# Fitting a minibinder to a toprim domain protein

The surface in question combines a stretch of β-strands with neighbouring helices, and much of it is hydrophobic. It belongs to a toprim domain-containing protein from an unclassified Dyadobacter, and the sequence may cover just one domain.

Target: MVFITIYALGLQNDSGGYELRNSCTKLASSPRDITTIDVGASTVSVFERMFDFLSYKTIMIQTVEVPENHVILNSISLFERSRSFLERHSQINLYLDRDTAGLKCSSVAKGISEKYNDASPLYDGFKDLNHWLISIT

Starting binder, 64 residues: MVEIFRIHVRRSDGELVLYDDDDREIEVSPSTLREILSALGLENFVVVRATQSDSGEVSVTVLD

A model of the two together, with the target as the first chain:
Amino acid sequence: MVFITIYALGLQNDSGGYELRNSCTKLASSPRDITTIDVGASTVSVFERMFDFLSYKTIMIQTVEVPENHVILNSISLFERSRSFLERHSQINLYLDRDTAGLKCSSVAKGISEKYNDASPLYDGFKDLNHWLISIT
Amino acid sequence: MVEIFRIHVRRSDGELVLYDDDDREIEVSPSTLREILSALGLENFVVVRATQSDSGEVSVTVLD
Repeated sequence: MVFITIYALGLQNDSGGYELRNSCTKLASSPRDITTIDVGASTVSVFERMFDFLSYKTIMIQTVEVPENHVILNSISLFERSRSFLERHSQINLYLDRDTAGLKCSSVAKGISEKYNDASPLYDGFKDLNHWLISIT
Repeated sequence: MVEIFRIHVRRSDGELVLYDDDDREIEVSPSTLREILSALGLENFVVVRATQSDSGEVSVTVLD
């Protein structure tokens, strides 16, 4: 019997599972779900993974705070699960990866409702928001 | 200047490491890291110890 033990930063999802990251490893505990941070705002920003959200927060520290809700998908495959919450908002800003799956997801979302805004052009030329942020520091 | 968190987990005791604006490592306890994360509005993050079995199942213990 072999066990692997890591020490990590964790983000708990809506069902009690965790997304886990350290310098070497990505892992997740069951169950898999999205993470919803609801502060009662009328707009929501959506991130593919925990480090995209962290990068966003570091940028937003430098600006005037406007209340918004947040969703971290934890996996692009969970986008459909997030839709009922997202589509209750007046504006939905997508910060997804600029790979085939992320761009397709953003495109499909915009076809569903004009409330979806693809924010990923901010980091055109980079895989995701976190890689872009690292490049400008 | 935009700050970027770099998380470095030291083996054996679960310490996570932050970097300052000069890329110097700042070693902190899990409870201190949680306080810093909370002060930055990142209270949804926790420091954990996770164990993965041969079957792939992951169990998580939150560290204080």

All structures and changes in binding here come from computation, and none has been checked by experiment. Each mutant is made from the best design so far and compared with it. Mutations always refer to the binder.

## The binder's strands and loops

What does Glu15Ala do? Glu15 sits in the second strand, and its contacts are unknown because the starting design cannot be placed reliably on the target.

Result: Predicted binding is stronger, and the mutation is kept. Ala15 has no consistent contact with the target, so contacts do not explain the gain.

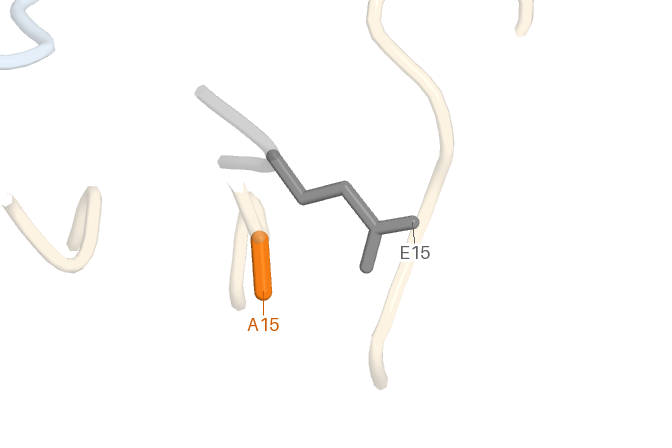
Glu15Ala, with the old side chain gray and the new one orange; target residues, blue in these close-ups, are too distant to appear. These views use one predicted model apiece and draw its polar contacts as dashes; only those that persist from model to model count as bonds in the text.

What about Val2Leu + Val60Leu? Val2, in a loop, grazes target Thr58 and Gln62, while Val60, in the fifth strand, rests on target Tyr18 and Leu20.

Result: This mutant is a poorer predicted binder and is dropped. Its placement becomes uncertain. Extra bulk may be responsible, but neither leucine can be singled out.

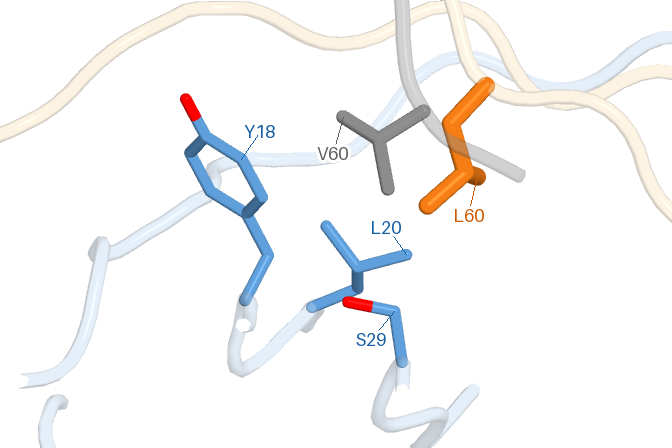
Val60Leu with target Tyr18, Leu20 and Ser29.

How does Leu16Phe + Asn44Asp fare? Leu16, in the second strand, touches target Tyr7, and the loop residue Asn44 touches target Ile37.

Result: Computed binding goes up, and both mutations stay. Phe16 covers target Tyr7 and Ala8, while Asp44 meets target Ile37 and Phe53. Broader packing at either site could account for the gain.

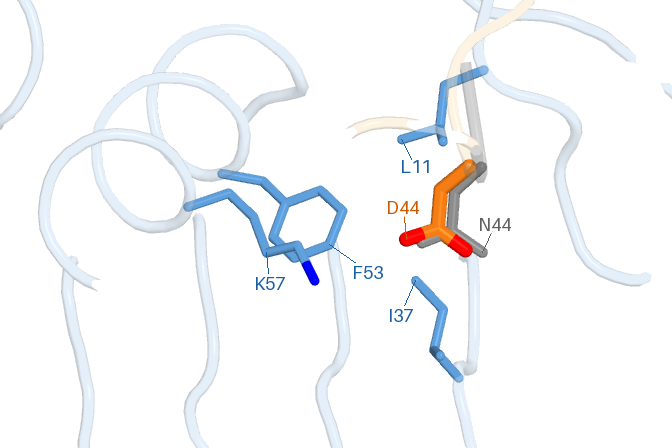
Asn44Asp with target Leu11, Ile37, Phe53 and Lys57.

Does reversing a charge with Glu3Arg matter? Glu3, in the N-terminal loop, has no lasting target contact.

Result: The mutant is a better predicted binder and is carried forward. Arg3 reaches the target's last residue, Thr137. Binder Phe5 gains a backbone hydrogen bond to target Asn130 and packing on Ile134, and binder His8 hydrogen-bonds to target Ser23. The long, positive side chain may help secure the loop at the target's C-terminus.

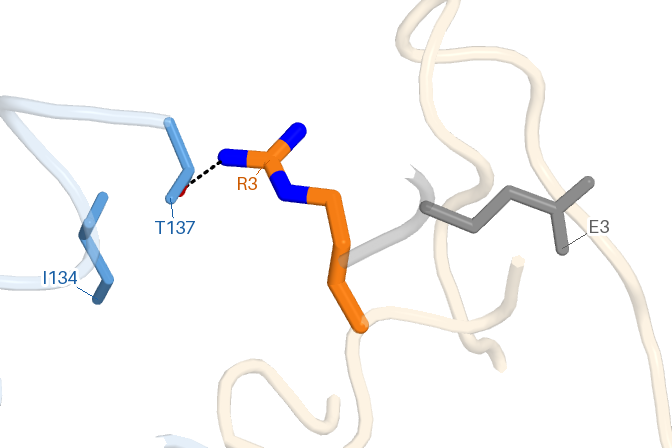
Glu3Arg with target Ile134 and Thr137, the old binder overlaid on the new pose.

What does a methyl group do in Gly14Ala? Gly14, in the second strand, only brushes target Tyr7.

Result: Predicted binding is essentially unchanged, so Gly14 stays. Ala14 settles against target Tyr7, but contacts elsewhere are both gained and lost, perhaps cancelling out.

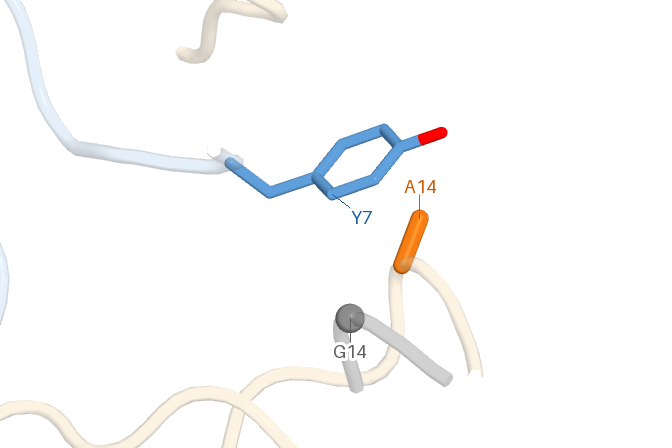
Gly14Ala with target Tyr7.

And Leu63Gly? Leu63, in the binder's tail, also lies against target Tyr7.

Result: Computed binding drops sharply, and Leu63 is retained. Gly63 makes no stable contact, and binder Phe5 loses its hold on target Thr58, Asn130 and Leu133. Leucine probably supplies hydrophobic cover for the tyrosine ring and helps steady the wider interface.

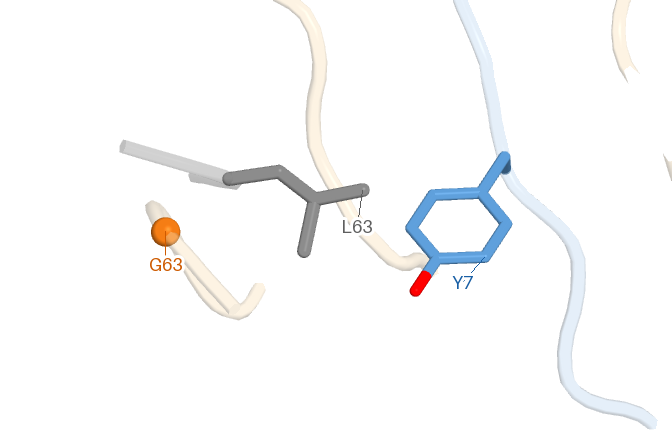
Leu63Gly with target Tyr7.

What happens with Val58Ala? Val58, in the fifth strand, contacts target Ala28 and Ser29.

Result: The mutant is a much poorer predicted binder and is discarded. Ala58 just skims target Ser29, and binder Phe5 parts from target Asn130 and Thr137. Alanine seems too short here, and it also favors strands less than valine does.

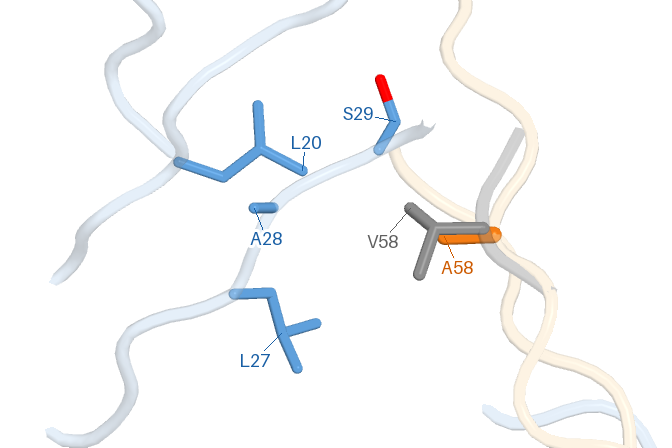
Val58Ala with target Leu20, Leu27, Ala28 and Ser29.

## The hydrophobic patch and its surroundings

How does Phe45Leu + Val58Leu compare? Phe45, in a loop, spans a target patch of Leu9, Leu11, Met50, Phe53 and Leu54. Val58 sits on target Ala28 and Ser29.

Result: Predicted binding is far weaker, and neither mutation is kept. Leu45 misses target Leu9 and Phe53, while Leu58 adds target Leu27. Losing the ring is a plausible cause, though Leu58 may contribute, since neighbouring binder Val60 loses target Leu20.

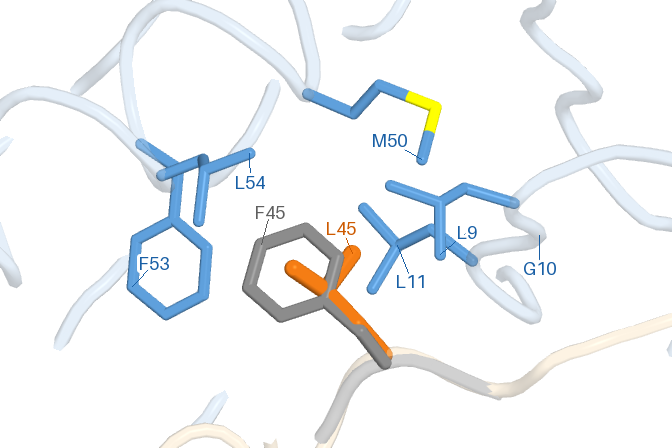
Phe45Leu with target Leu9, Leu11, Met50, Phe53 and Leu54.

What comes of Arg6Glu + Ile7Leu + Asp23Gly + Phe45Trp? In the N-terminal loop, Arg6 touches target Ile134 and Ile7 touches target Leu9. Asp23, in the third strand, has no regular contact, and Phe45 covers the hydrophobic patch.

Result: Computed binding goes up, and all four are carried forward. Glu6 keeps target Ile134, and Gly23 stays clear of the target. Leu7 keeps target Leu9 and adds backbone hydrogen bonds to Ser23, while Trp45 covers the same patch with a larger ring. Binder Leu37 and Leu42 now meet target Leu9 and Phe53, respectively. Fuller hydrophobic packing may explain the gain, but no single mutation can claim it.

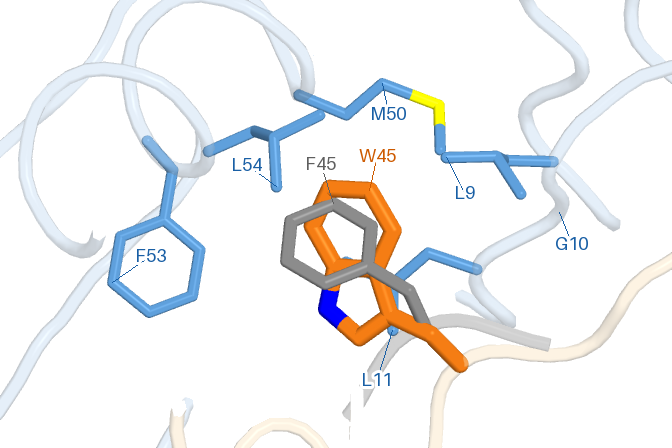
Phe45Trp with target Leu9, Leu11, Met50, Phe53 and Leu54.

What does a charge do in Leu7Arg? Leu7 leans on target Leu9 and hydrogen-bonds through its backbone to target Ser23.

Result: Predicted binding weakens greatly, so Leu7 stays. Arg7 holds neither contact, and binder Phe5 and Glu6 lose contacts too. A charged group probably suits this hydrophobic spot poorly and displaces the loop.

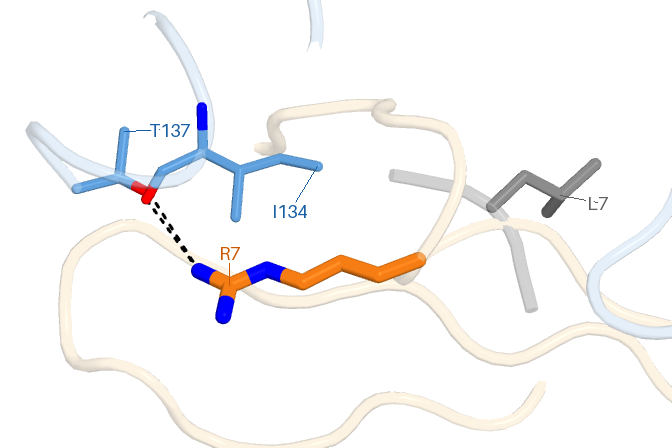
Leu7Arg with target Ile134 and Thr137, the old binder overlaid on the new pose.

How about Leu40Tyr? Leu40, in the binder's helix, lies against target Ile61.

Result: The two designs are about level by the score, and Leu40 remains. Tyr40 keeps target Ile61 and adds Thr58. The site apparently has room for a ring but gains little from it.

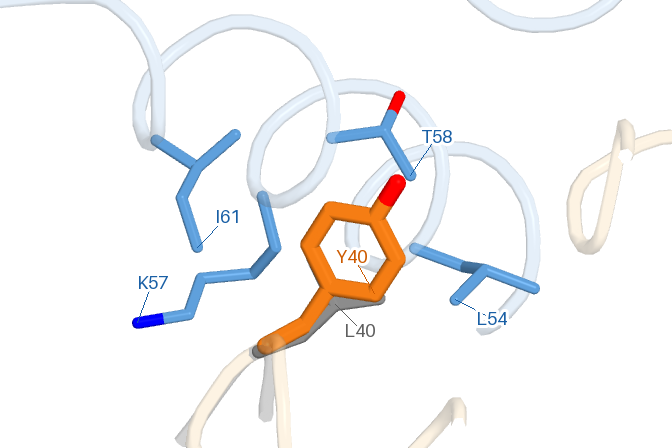
Leu40Tyr with target Leu54, Lys57, Thr58 and Ile61.

## The paired strand and nearby loops

What follows from Ile4Val + Leu7Asn + Ala50Lys + Leu63Ala? The loop residues Ile4, Leu7 and Leu63 touch target Leu54, Leu9 and Tyr7, respectively, and Leu7 also bonds to target Ser23. Ala50, in the fourth strand, pairs backbone to backbone with target Ile6.

Result: This is a far poorer predicted binder, with no dependable pose, and all four are dropped. Three hydrophobic side chains shrink or turn polar while a long, charged one enters the strand pairing. Any of these could be responsible.

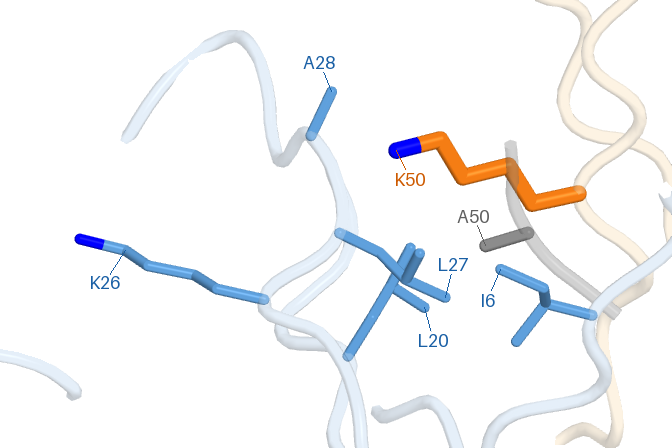
Ala50Lys with target Ile6, Leu20, Lys26, Leu27 and Ala28.

And Ala50Leu on its own? Ala50's contact is that backbone hydrogen bond with target Ile6.

Result: Computed binding falls steeply, and Ala50 stays. The binder again has no reliable placement. Leucine could form the same backbone bond, so its bulk likely keeps the strands apart, as lysine's may have done.

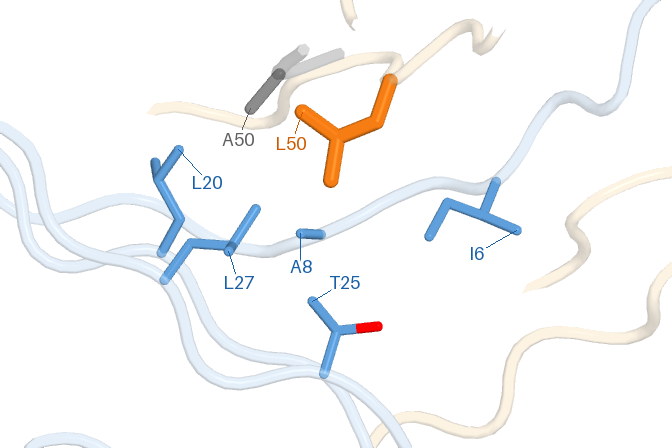
Ala50Leu with target Ile6, Ala8, Leu20, Thr25 and Leu27.

## Around the binder's helix

What is the effect of Leu37Ala? Leu37 extends from the helix to target Leu9.

Result: The mutant is far inferior by the score and is set aside. No convincing pose remains. Alanine may leave a gap at the interface, weaken the binder's own core, or both.

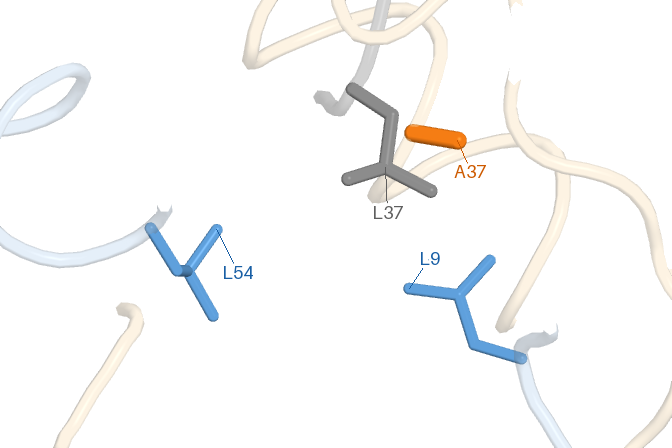
Leu37Ala with target Leu9 and Leu54.

How does Trp45Val fare? Trp45 lies across target Leu9, Leu11, Met50, Phe53 and Leu54.

Result: Predicted binding is much weaker, so Trp45 is kept. Val45 reaches only target Leu9. Together with the Leu45 mutant, this suggests that the patch needs a broad aromatic ring.

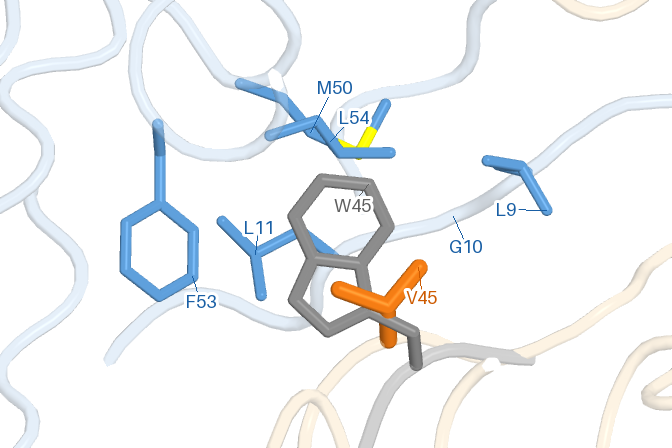
Trp45Val with target Leu9, Leu11, Met50, Phe53 and Leu54.

What about the polar swap Leu40Asn? Leu40's partner is target Ile61.

Result: Computed binding goes down a long way, and Leu40 stays. Asn40 hardly reaches target Ile61, and binder Leu42 loses target Phe53. Since tyrosine is tolerated, the site probably needs a sizeable nonpolar surface, which asparagine lacks.

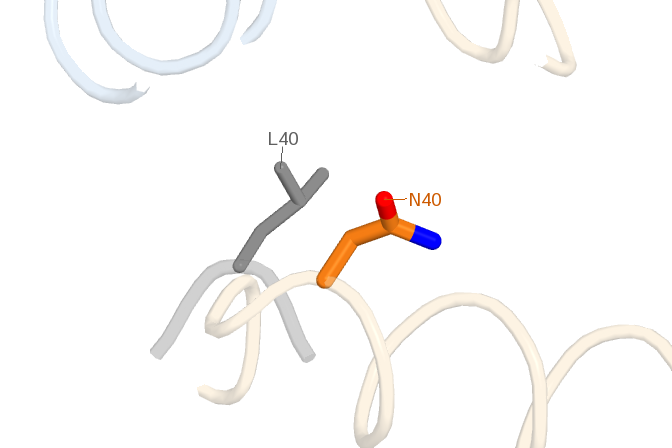
Leu40Asn, the old binder overlaid on the new pose, with no target residue near enough to show.

What does Leu7Ser do? Leu7 provides packing on target Leu9 and backbone bonds to target Ser23.

Result: The mutant is a much poorer predicted binder and is not kept. Ser7 only grazes target Ser23, and binder Phe5, Glu6 and Leu37 each lose a contact. With arginine also disfavored, a hydrophobic side chain seems necessary to hold this loop in place.

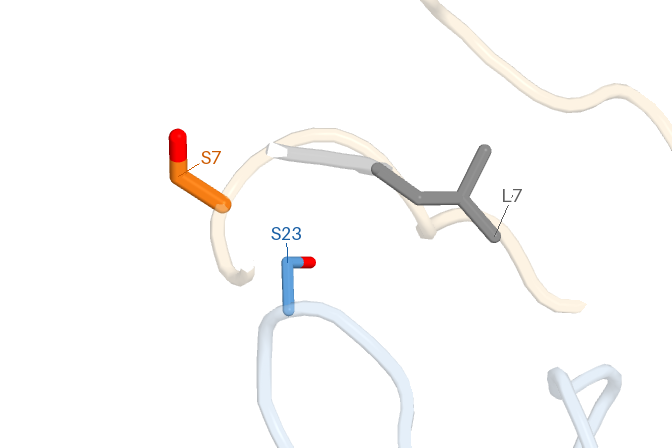
Leu7Ser with target Ser23, the old binder overlaid on the new pose.

## What this target wants

The best design overall carries Glu3Arg + Arg6Glu + Ile7Leu + Glu15Ala + Leu16Phe + Asp23Gly + Asn44Asp + Phe45Trp. It is a far better predicted binder than the start, and its interface is modelled with confidence.

Final binder: MVRIFELHVRRSDGAFVLYDDDGREIEVSPSTLREILSALGLEDWVVVRATQSDSGEVSVTVLD

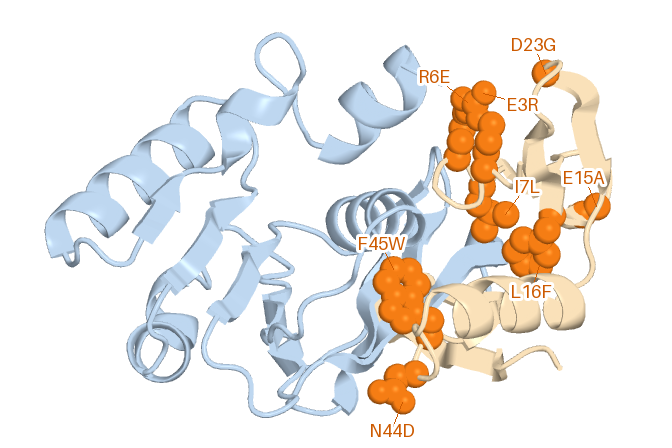
The final complex, with the target pale blue, the binder pale orange and the changed side chains as orange spheres.

The predictions favor a binder strand, here running from Val46 to Gln52, that pairs with the target backbone between Phe3 and Gly10 and keeps a small residue at position 50. They favor an aromatic ring at binder position 45 over target Leu9, Leu11, Met50, Phe53 and Leu54. Hydrophobic side chains at binder positions 7 and 37 back it up on target Leu9, and leucine or tyrosine at 40 covers target Ile61.

Around that center, binder Arg3 reaches target Thr137, and Phe5 lies against the target's helices. Binder Phe16 and Leu63 cover target Tyr7, while Val58 and Val60 sit on the target's strands. The predictions disfavor bulk at binder position 50, charged or small polar residues at 7, asparagine at 40, and trimming the side chains at 37, 45, 58 or 63.